# Designing a minibinder against a molluscan gamma-glutamylcyclotransferase

A proline at the start of a helix, the second of a back-to-back pair, is the landmark of this site on a molluscan gamma-glutamylcyclotransferase. Much of the surrounding surface is made of loops and strands that mix hydrophobic side chains with polar ones and a lysine. The binder is a helical minibinder of 63 residues. All the structures and binding outcomes here are computational predictions, not experimental measurements.

Target sequence: MEGRYFMYFAYGSNLLRQRLTLQNPSAQFQAIGKLQNYRLNFKSPSDPSRSRWRGGAATIEPHSGGVVWGVVWKLNETDKESLDRQESVYDPIFVDVITPDNQNHNCRTYMMQEAYITDKYDNRPSPHYKDVLVKGAQQNSIPPTYIEYLQNVEDNGYSGEIPVYNSVMDTLNSGS

Starting binder: MTREERLRWFEQVVAYAERVGQAASDAFLARFLDFYIEELPPGVRRLIRREFREFLRELRARQ

The two are predicted to dock like this:
Amino acid sequence: MEGRYFMYFAYGSNLLRQRLTLQNPSAQFQAIGKLQNYRLNFKSPSDPSRSRWRGGAATIEPHSGGVVWGVVWKLNETDKESLDRQESVYDPIFVDVITPDNQNHNCRTYMMQEAYITDKYDNRPSPHYKDVLVKGAQQNSIPPTYIEYLQNVEDNGYSGEIPVYNSVMDTLNSGS
Amino acid sequence: MTREERLRWFEQVVAYAERVGQAASDAFLARFLDFYIEELPPGVRRLIRREFREFLRELRARQ
């Protein structure tokens, strides 16, 4: 039954609609937003050579004075389990996101579980993962200064194939 | 950020505001811009606000 939705704040690969809708087809854009007193970081919860993105993944961490830009998506409640499975190394948390209409949205988002926070592995994202973040930020009119920040994140230089990236680019290039 | 990059960005800000807002009054657009620039130094904010007001004036003159 349609009519029950939740708000989801995305700051990683799900900034790009074509990535999010691969596994969460009900997703609808609501707004861009800022999350205050957090910062964006990248962490490898496991060996990146065996990971889906071949590198570190985005997370957020408390940081006084910091700002994380992202997108507020509206999803059908029936997609919540699918989203949780996609974010298996993360915990769902609820955060207050400020949107341009000066409203404060309490949104579901995901923060990497403490047990997976480590410096044991190379934490840098792959160029493919970084590209998805940049394209998502550009697609949703996130400020150019933040996009420049994302573009300047050091990546790990991985040059091989990443199947999920190819799927996202195929969708993006097909115009859907 | 160059003047050309700022003008292109202003176009994107207006397009987004119109996409999510019901009305694109100049007052709404000014508040919408402030959301984007809040973290910038005061002098930079003043410059961008002035340029945005001029951009809107020119845009309205074309319409």
């Amino acid at each position: 039954m349609e009519g029950r939705y939740f708000m989801y704040f995305a700051y990683g690969s799900n900034l790009l609609r074509q990535r999010l809708t691969l596994q969460n087809p009900s997703a609808q854009f609501q707004a861009i937003g800022k999350l205050q007193n957090y910062r964006l970081n990248f962490k490898s919860p496991s060996d990146p050579s065996r990971s889906r993105w071949r590198g570190g993944a985005a997370t957020i961490e408390p940081h006084s004075g910091g700002v994380v830009w992202g997108v507020v998506w509206k999803l059908n409640e029936t997609d919540k389990e699918s989203l949780d499975r996609q974010e298996s190394v993360y915990d769902p948390i609820f955060v207050d996101v400020i949107t341009p209409d000066n409203q404060n949205h309490n949104c579901r988002t995901y923060m990497m579980q403490e047990a997976y926070i480590t410096d044991k592995y190379d934490n840098r994202p792959s160029p493919h993962y970084k590209d998805v973040l940049v394209k998502g930020a550009q697609q949703n009119s996130i400020p150019p200064t933040y996009i420049e920040y994302l573009q300047n994140v050091e990546d790990n230089g991985y040059s091989g194939e990443i199947p999920v990236y190819n799927s996202v680019m195929d969708t993006l290039n097909s115009g859907s | 950020m160059t003047r050309e990059e700022r003008l292109r960005w202003f176009e994107q800000v207006v397009a987004y505001a119109e996409r999510v807002g019901q009305a694109a009054s100049d007052a709404f657009l000014a508040r919408f811009l402030d959301f984007y620039i809040e973290e910038l130094p005061p002098g930079v904010r003043r410059l961008i606000r002035r340029e945005f007001r001029e951009f809107l004036r020119e845009l309205r003159a074309r319409q």

The landmark is the target's Pro144, which faces binder helix 1. Further along that helix, the binder meets the target's Phe29 and Ile32. Helix 2 lies across the target's Lys34, Trp69 and the stretch from Ile98 to Pro100. Each variant makes one edit to the working design, meaning the best design so far, and is compared with it.

## Helix 1, from the proline pair to Phe29

The first edit is Trp9Phe, which shrinks the binder's aromatic contact with the target's Pro144. The calculation is about indifferent, so Trp9 stays. The model gives no dependable placement for this variant, leaving its contacts unknown. Aromatic faces generally sit well against proline rings, and either side chain may be able to do that job.

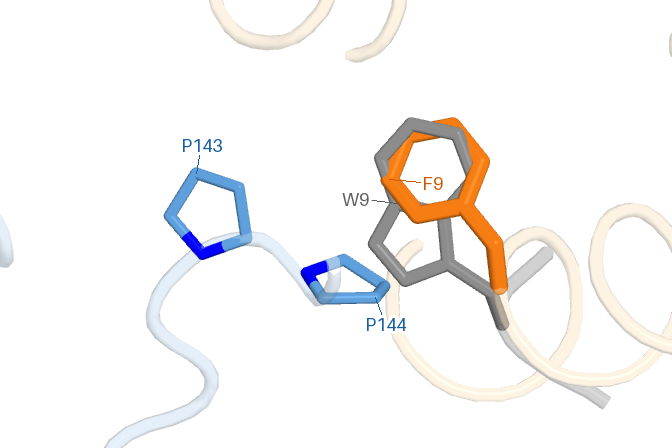
Trp9Phe beside the target's Pro143 and Pro144, with the old side chain in gray, the new one in orange and target residues in blue. Throughout, dashed lines are the polar contacts of just the one model drawn; the discussion ignores those that don't recur across predictions.

Tyr16Ile replaces a binder ring that rests against the target's Phe29 and Ile32 and hydrogen bonds to the Ile32 backbone. It is disfavored by the calculation. The docking is too uncertain to read, but isoleucine is shorter and has no hydroxyl, so it probably cannot span the same patch.

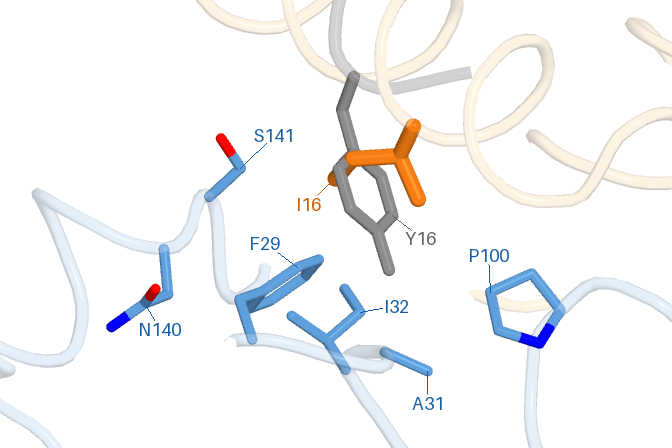
Tyr16Ile with the target's Phe29, Ala31, Ile32, Pro100, Asn140 and Ser141.

The binder's Arg19 only grazes the target's Phe29, and Arg19Phe puts a ring in its place. The calculation disfavors this variant, and no reliable complex emerges. Pairing two phenylalanines looks reasonable on paper, but the position may need arginine's flexible reach or its polar tip.

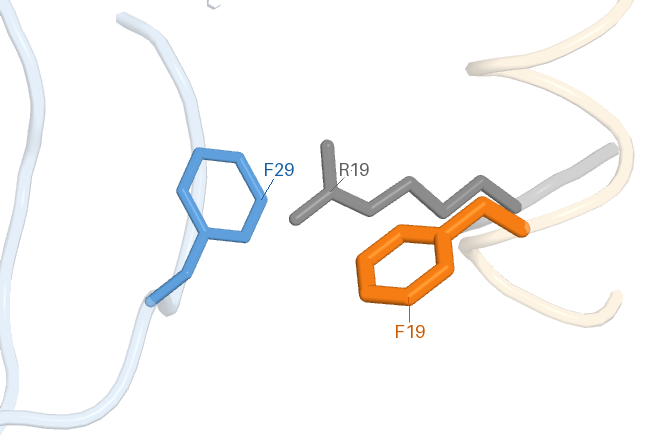
Arg19Phe next to the target's Phe29.

Trp9Lys swaps the indole on the target's Pro144 for a flexible, charged chain. The result is disfavored, again without a trustworthy pose. A likely reason is that lysine offers the proline no flat face, and the proline offers no partner for the charge.

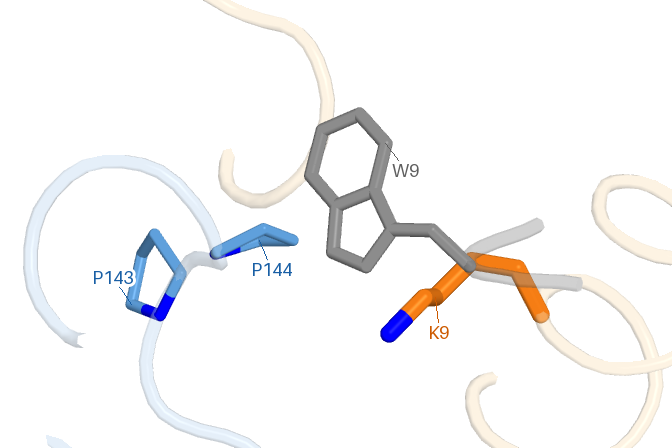
Trp9Lys near the target's Pro143 and Pro144.

Trp9Tyr gives the same Pro144 contact a phenol ring. This edit is favored by the calculation and enters the working design. Tyr9 lies along the target's Pro143, Pro144 and Thr145, and hydrogen bonds to Thr145. Since phenylalanine brings no gain here, the hydroxyl is the probable difference.

Other contacts shift too. The binder's Gln12 takes up contact with Pro144 while Met1 lets go of it, and Arg19 gains a hydrogen bond to the target's Asn140. Less helpfully, the binder's Glu5 comes close to the target's Glu148, a like charge.

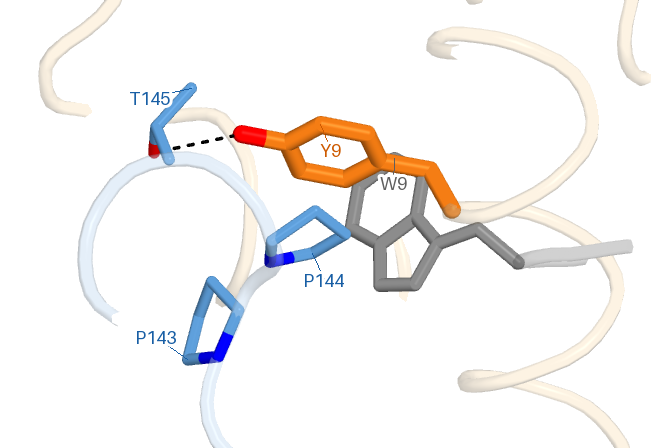
Trp9Tyr with the target's Pro143, Pro144 and Thr145.

## Helix 2 and the loop after it

Phe28Val trims a residue on binder helix 2 that has no consistent contact with the target. The calculation favors it strongly, and it is carried forward alongside Tyr9. Val28 also stays clear of the target. Elsewhere, the binder's Gln12 picks up the target's Ser141, and Phe35 loses touch with the target's Ile32. These small shifts do not explain so large a gain, though the smaller side chain might let the binder's helices settle differently.

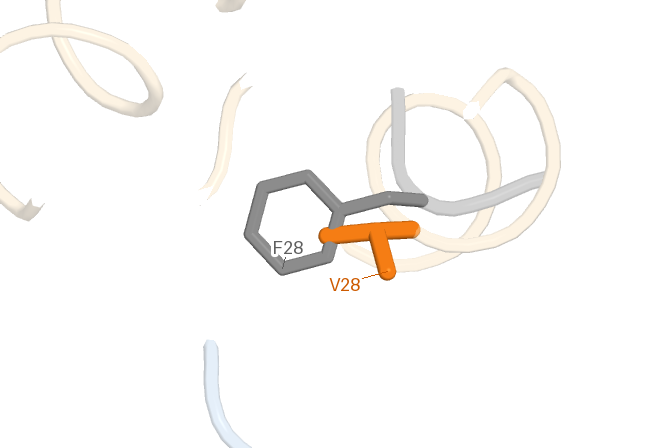
Phe28Val, with no target residue close enough to draw.

The binder's Phe35 covers the target's Gly33, Lys34, Trp69, Ile98, Thr99 and Pro100, and its backbone hydrogen bonds to Lys34. Phe35Glu puts an acid there and is heavily disfavored. The model cannot settle on a pose. Even with a lysine nearby, this patch is largely nonpolar, and pressing a carboxylate against it presumably costs too much in lost hydration.

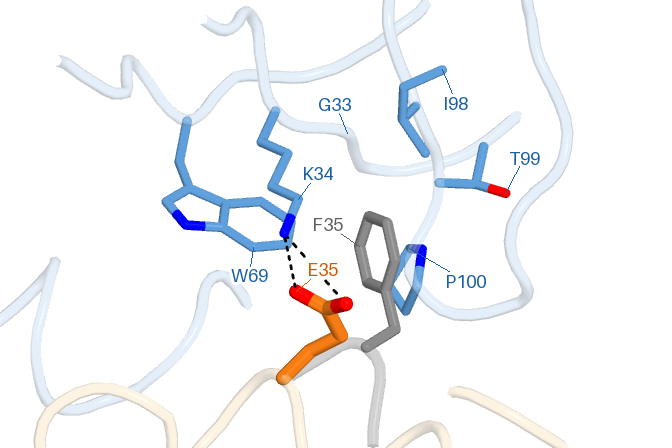
Phe35Glu with the target's Gly33, Lys34, Trp69, Ile98, Thr99 and Pro100.

In the loop after helix 2, the binder's Glu39 forms a salt bridge with the target's Lys34 and leans on Val67. Glu39His is disfavored by the calculation. His39 keeps neither contact and only brushes the target's Thr145, while the binder's Phe35 regains Ile32. Histidine is mostly neutral, so the missing charge pair is the simplest explanation.

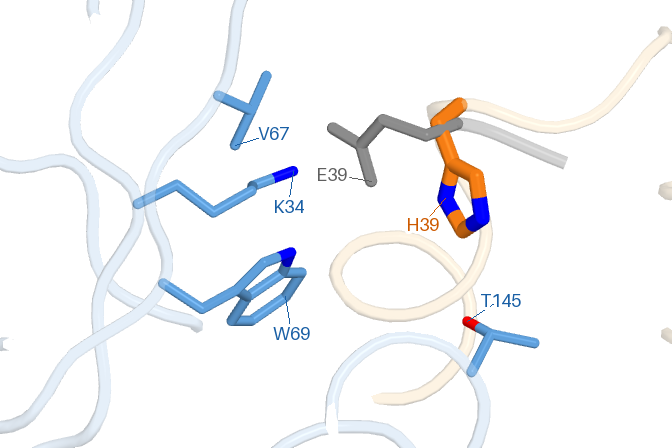
Glu39His with the target's Lys34, Val67, Trp69 and Thr145.

## The Phe29 and Asn140 edge

In the working design, the binder's Arg19 lies against the target's Phe29 and hydrogen bonds to Asn140. Arg19Ala cuts it back to a methyl group, which the calculation disfavors by a wide margin. Ala19 makes no lasting contact, and the binder's Glu39 also slips off the target's Val67. Taken with the phenylalanine variant, this suggests that the position benefits from both length and a hydrogen bond donor.

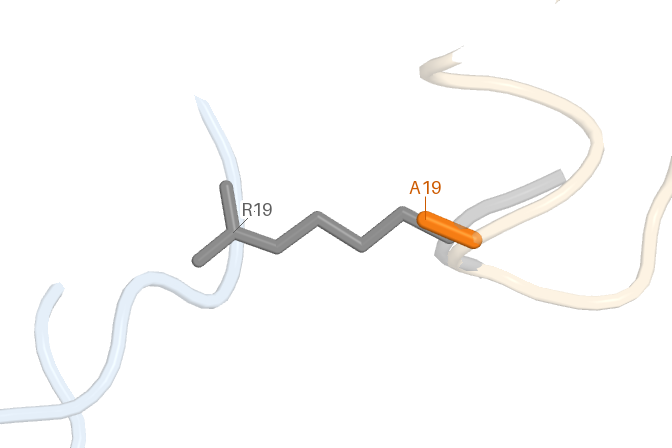
Arg19Ala, with the old binder laid onto the new pose and no target residue close enough to draw.

## The adjacent aromatics of helix 2

Phe35Ile keeps the binder hydrophobic where its ring spans the target from Lys34 and Trp69 to Pro100. The calculation disfavors the edit. Ile35 retains the backbone hydrogen bond to Lys34, but its packing is limited to Pro100 and Asn102. The binder's Phe32 gains the target's Asp101, and Tyr36 gains Pro100, apparently without making up the loss. A short, branched side chain seems unable to cover the patch.

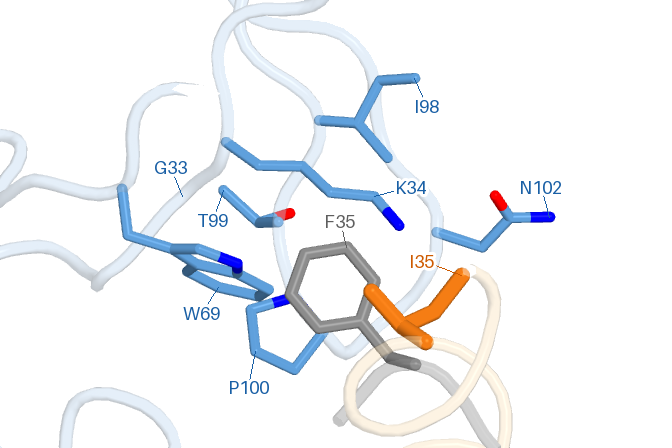
Phe35Ile with the target's Gly33, Lys34, Trp69, Ile98, Thr99, Pro100 and Asn102.

Next door, the binder's Tyr36 sits against the target's Ile32, Ser141 and Pro143 and hydrogen bonds to the Ser141 backbone. Tyr36Asp is strongly disfavored, and its placement is unresolved. Aspartate is probably too short to link these parts of the target, and it brings a charge to nonpolar neighbors.

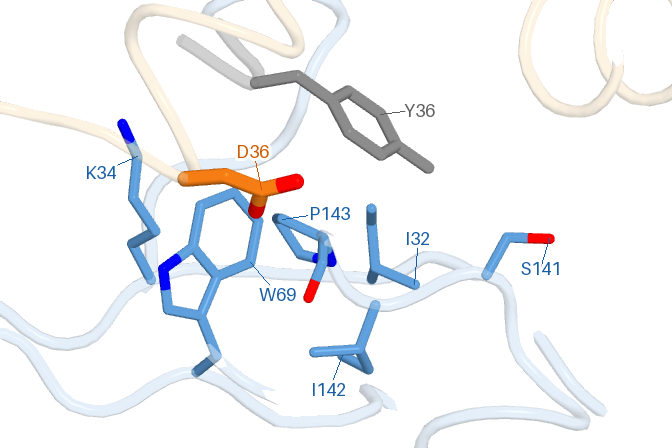
Tyr36Asp laid onto the earlier design's pose, with the target's Ile32, Lys34, Trp69, Ser141, Ile142 and Pro143.

Phe35Met tries a long, flexible hydrophobe in place of the ring on the target's Trp69 and Pro100 patch. It is disfavored by the calculation. Met35 reaches Lys34, Trp69, Ile98, Thr99 and Pro100, but loses Gly33 and the backbone hydrogen bond. The binder's Phe32 gains the target's Asp101, and Glu5 moves away from Glu148, yet Tyr9 stops packing against Pro143 and Thr145. Phenylalanine's rigid, flat shape may help hold the whole binder in register, which neither aliphatic replacement seems to match.

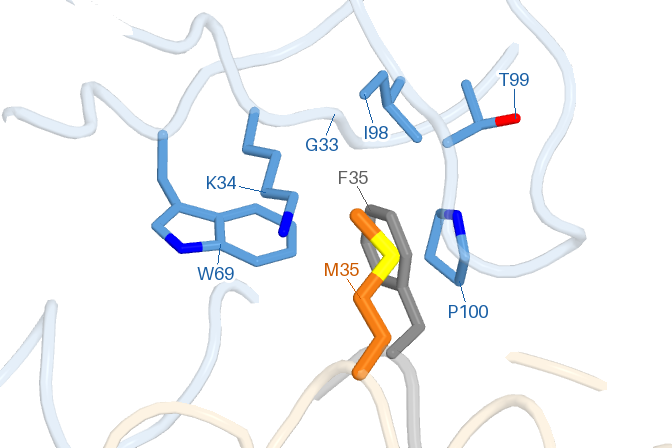
Phe35Met with the target's Gly33, Lys34, Trp69, Ile98, Thr99 and Pro100.

## Around the proline pair

The binder's Gln12 touches the target's Ser141 and Pro144 and hydrogen bonds to the backbone of Ile142. Gln12Trp makes it much bulkier, and the calculation disfavors the change. Trp12 keeps that hydrogen bond and spreads onto Ile142, Pro143 and Ile147. Meanwhile, the binder's Phe35 regains the target's Ile32 and Glu39 loses Val67. The contacts give no clear reason for the outcome, and they show that touching more of the target need not improve predicted binding.

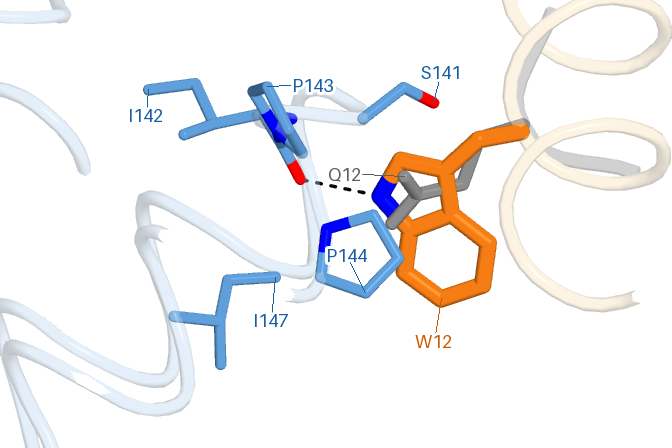
Gln12Trp with the target's Ser141, Ile142, Pro143, Pro144 and Ile147.

Tyr9Ile removes the binder ring that runs along the target's Pro143, Pro144 and Thr145, together with its hydrogen bond to Thr145. This variant is disfavored. Ile9 reaches only Pro144, although the binder's Phe35 again picks up Ile32. Hydrophobicity alone appears to be a poor substitute for the ring and hydroxyl.

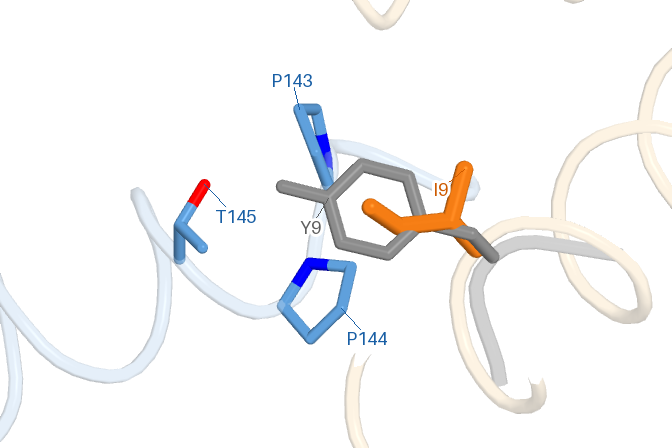
Tyr9Ile beside the target's Pro143, Pro144 and Thr145.

Tyr9Glu offers a carboxylate in place of the phenol that covers the target's prolines and bonds to Thr145. The calculation disfavors it as well. Glu9 touches only Pro144 and makes no bond to Thr145. The binder's Gln12 loses its hydrogen bond to the Ile142 backbone, while Phe35 gains Ile32. The polar group at position 9 probably needs a ring to hold it in place.

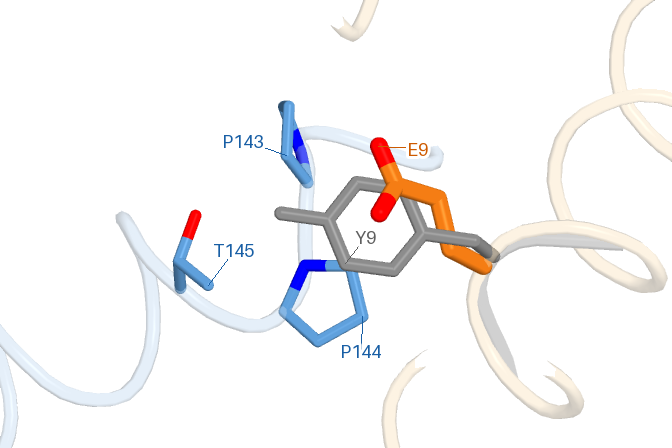
Tyr9Glu beside the target's Pro143, Pro144 and Thr145.

Tyr36Gln puts a neutral amide where the binder's tyrosine links the target's Ile32, Ser141 and Pro143. It is sharply disfavored by the calculation. Gln36 holds only Pro143 and lacks the bond to the Ser141 backbone. The binder's Tyr9 also loses Pro143 and its hydrogen bond to Thr145, while Glu5 withdraws from the target's Glu148. Because a neutral residue suffers as aspartate does, the loss of tyrosine's ring and reach is a likelier cause than charge alone.

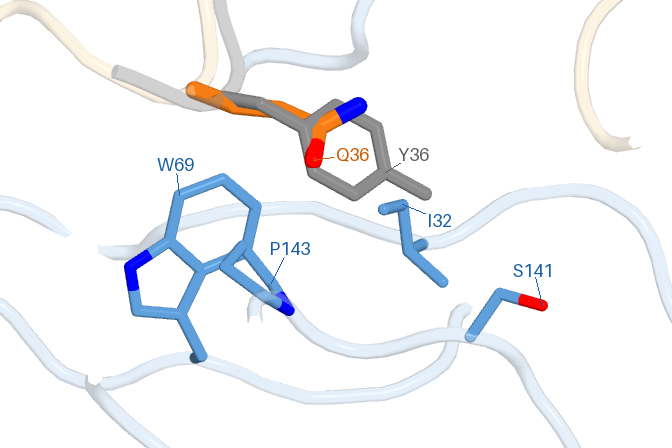
Tyr36Gln with the target's Ile32, Trp69, Ser141 and Pro143.

## Helix 3, behind the interface

Phe55Tyr adds a hydroxyl to a binder residue that has no regular contact with the target. The edit is favored by the calculation and joins the working design. Tyr55 does not engage the target either, and the only interface change is that the binder's Tyr16 loses its hydrogen bond to the Ile32 backbone. That does not account for the gain, which may arise within the binder's own fold.

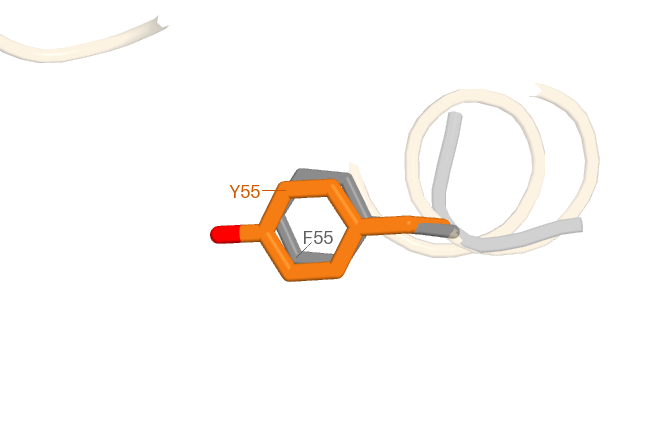
Phe55Tyr, with no target residue near enough to be drawn.

## What the target asks of a binder

The best design carries Trp9Tyr, Phe28Val and Phe55Tyr. The calculation favors it strongly over the starting binder and gives it a well-defined interface.

Final binder: MTREERLRYFEQVVAYAERVGQAASDAVLARFLDFYIEELPPGVRRLIRREFREYLRELRARQ

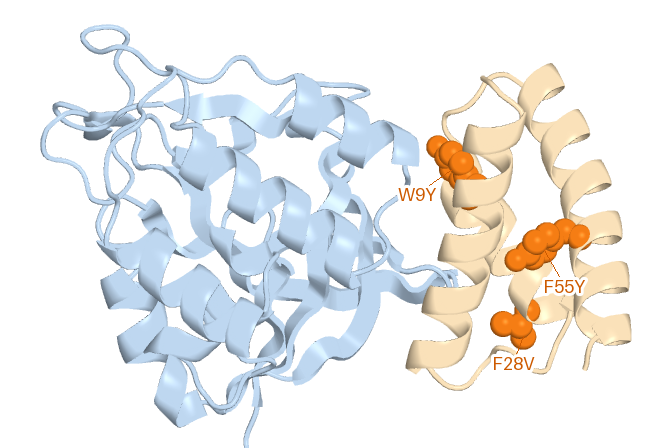
The final complex, with the target in pale blue, the binder in pale orange and the side chains that differ from the start as orange spheres.

The predictions favor an interface built on aromatic binder residues. Tyr9 lies on the target's proline pair and bonds to Thr145. Tyr16 covers Phe29, Ala31, Ile32 and Pro100, and since the best design lacks its hydrogen bond, its ring may be what matters most. Phe35 spans the patch around Trp69 and Pro100, and Tyr36 links Ile32 to Ser141 and Pro143.

Around those rings, the predictions favor polar binder residues with specific target partners: Gln12 for the Ile142 backbone, Arg19 for Asn140 and Phe29, and Glu39 for Lys34. The binder's Glu38 also pairs with Lys34, and its Glu5 remains near the target's Glu148, but neither position is tested. Away from the contact surface, valine at 28 and tyrosine at 55 are preferred, for reasons the interface does not reveal.

The calculation argues against replacing the interface rings with aliphatic, charged or amide side chains, and most strongly against an acid at 35 or either aspartate or glutamine at 36. It also disfavors cutting back Arg19, giving up the charge at 39, and putting tryptophan at 12 or phenylalanine at 19.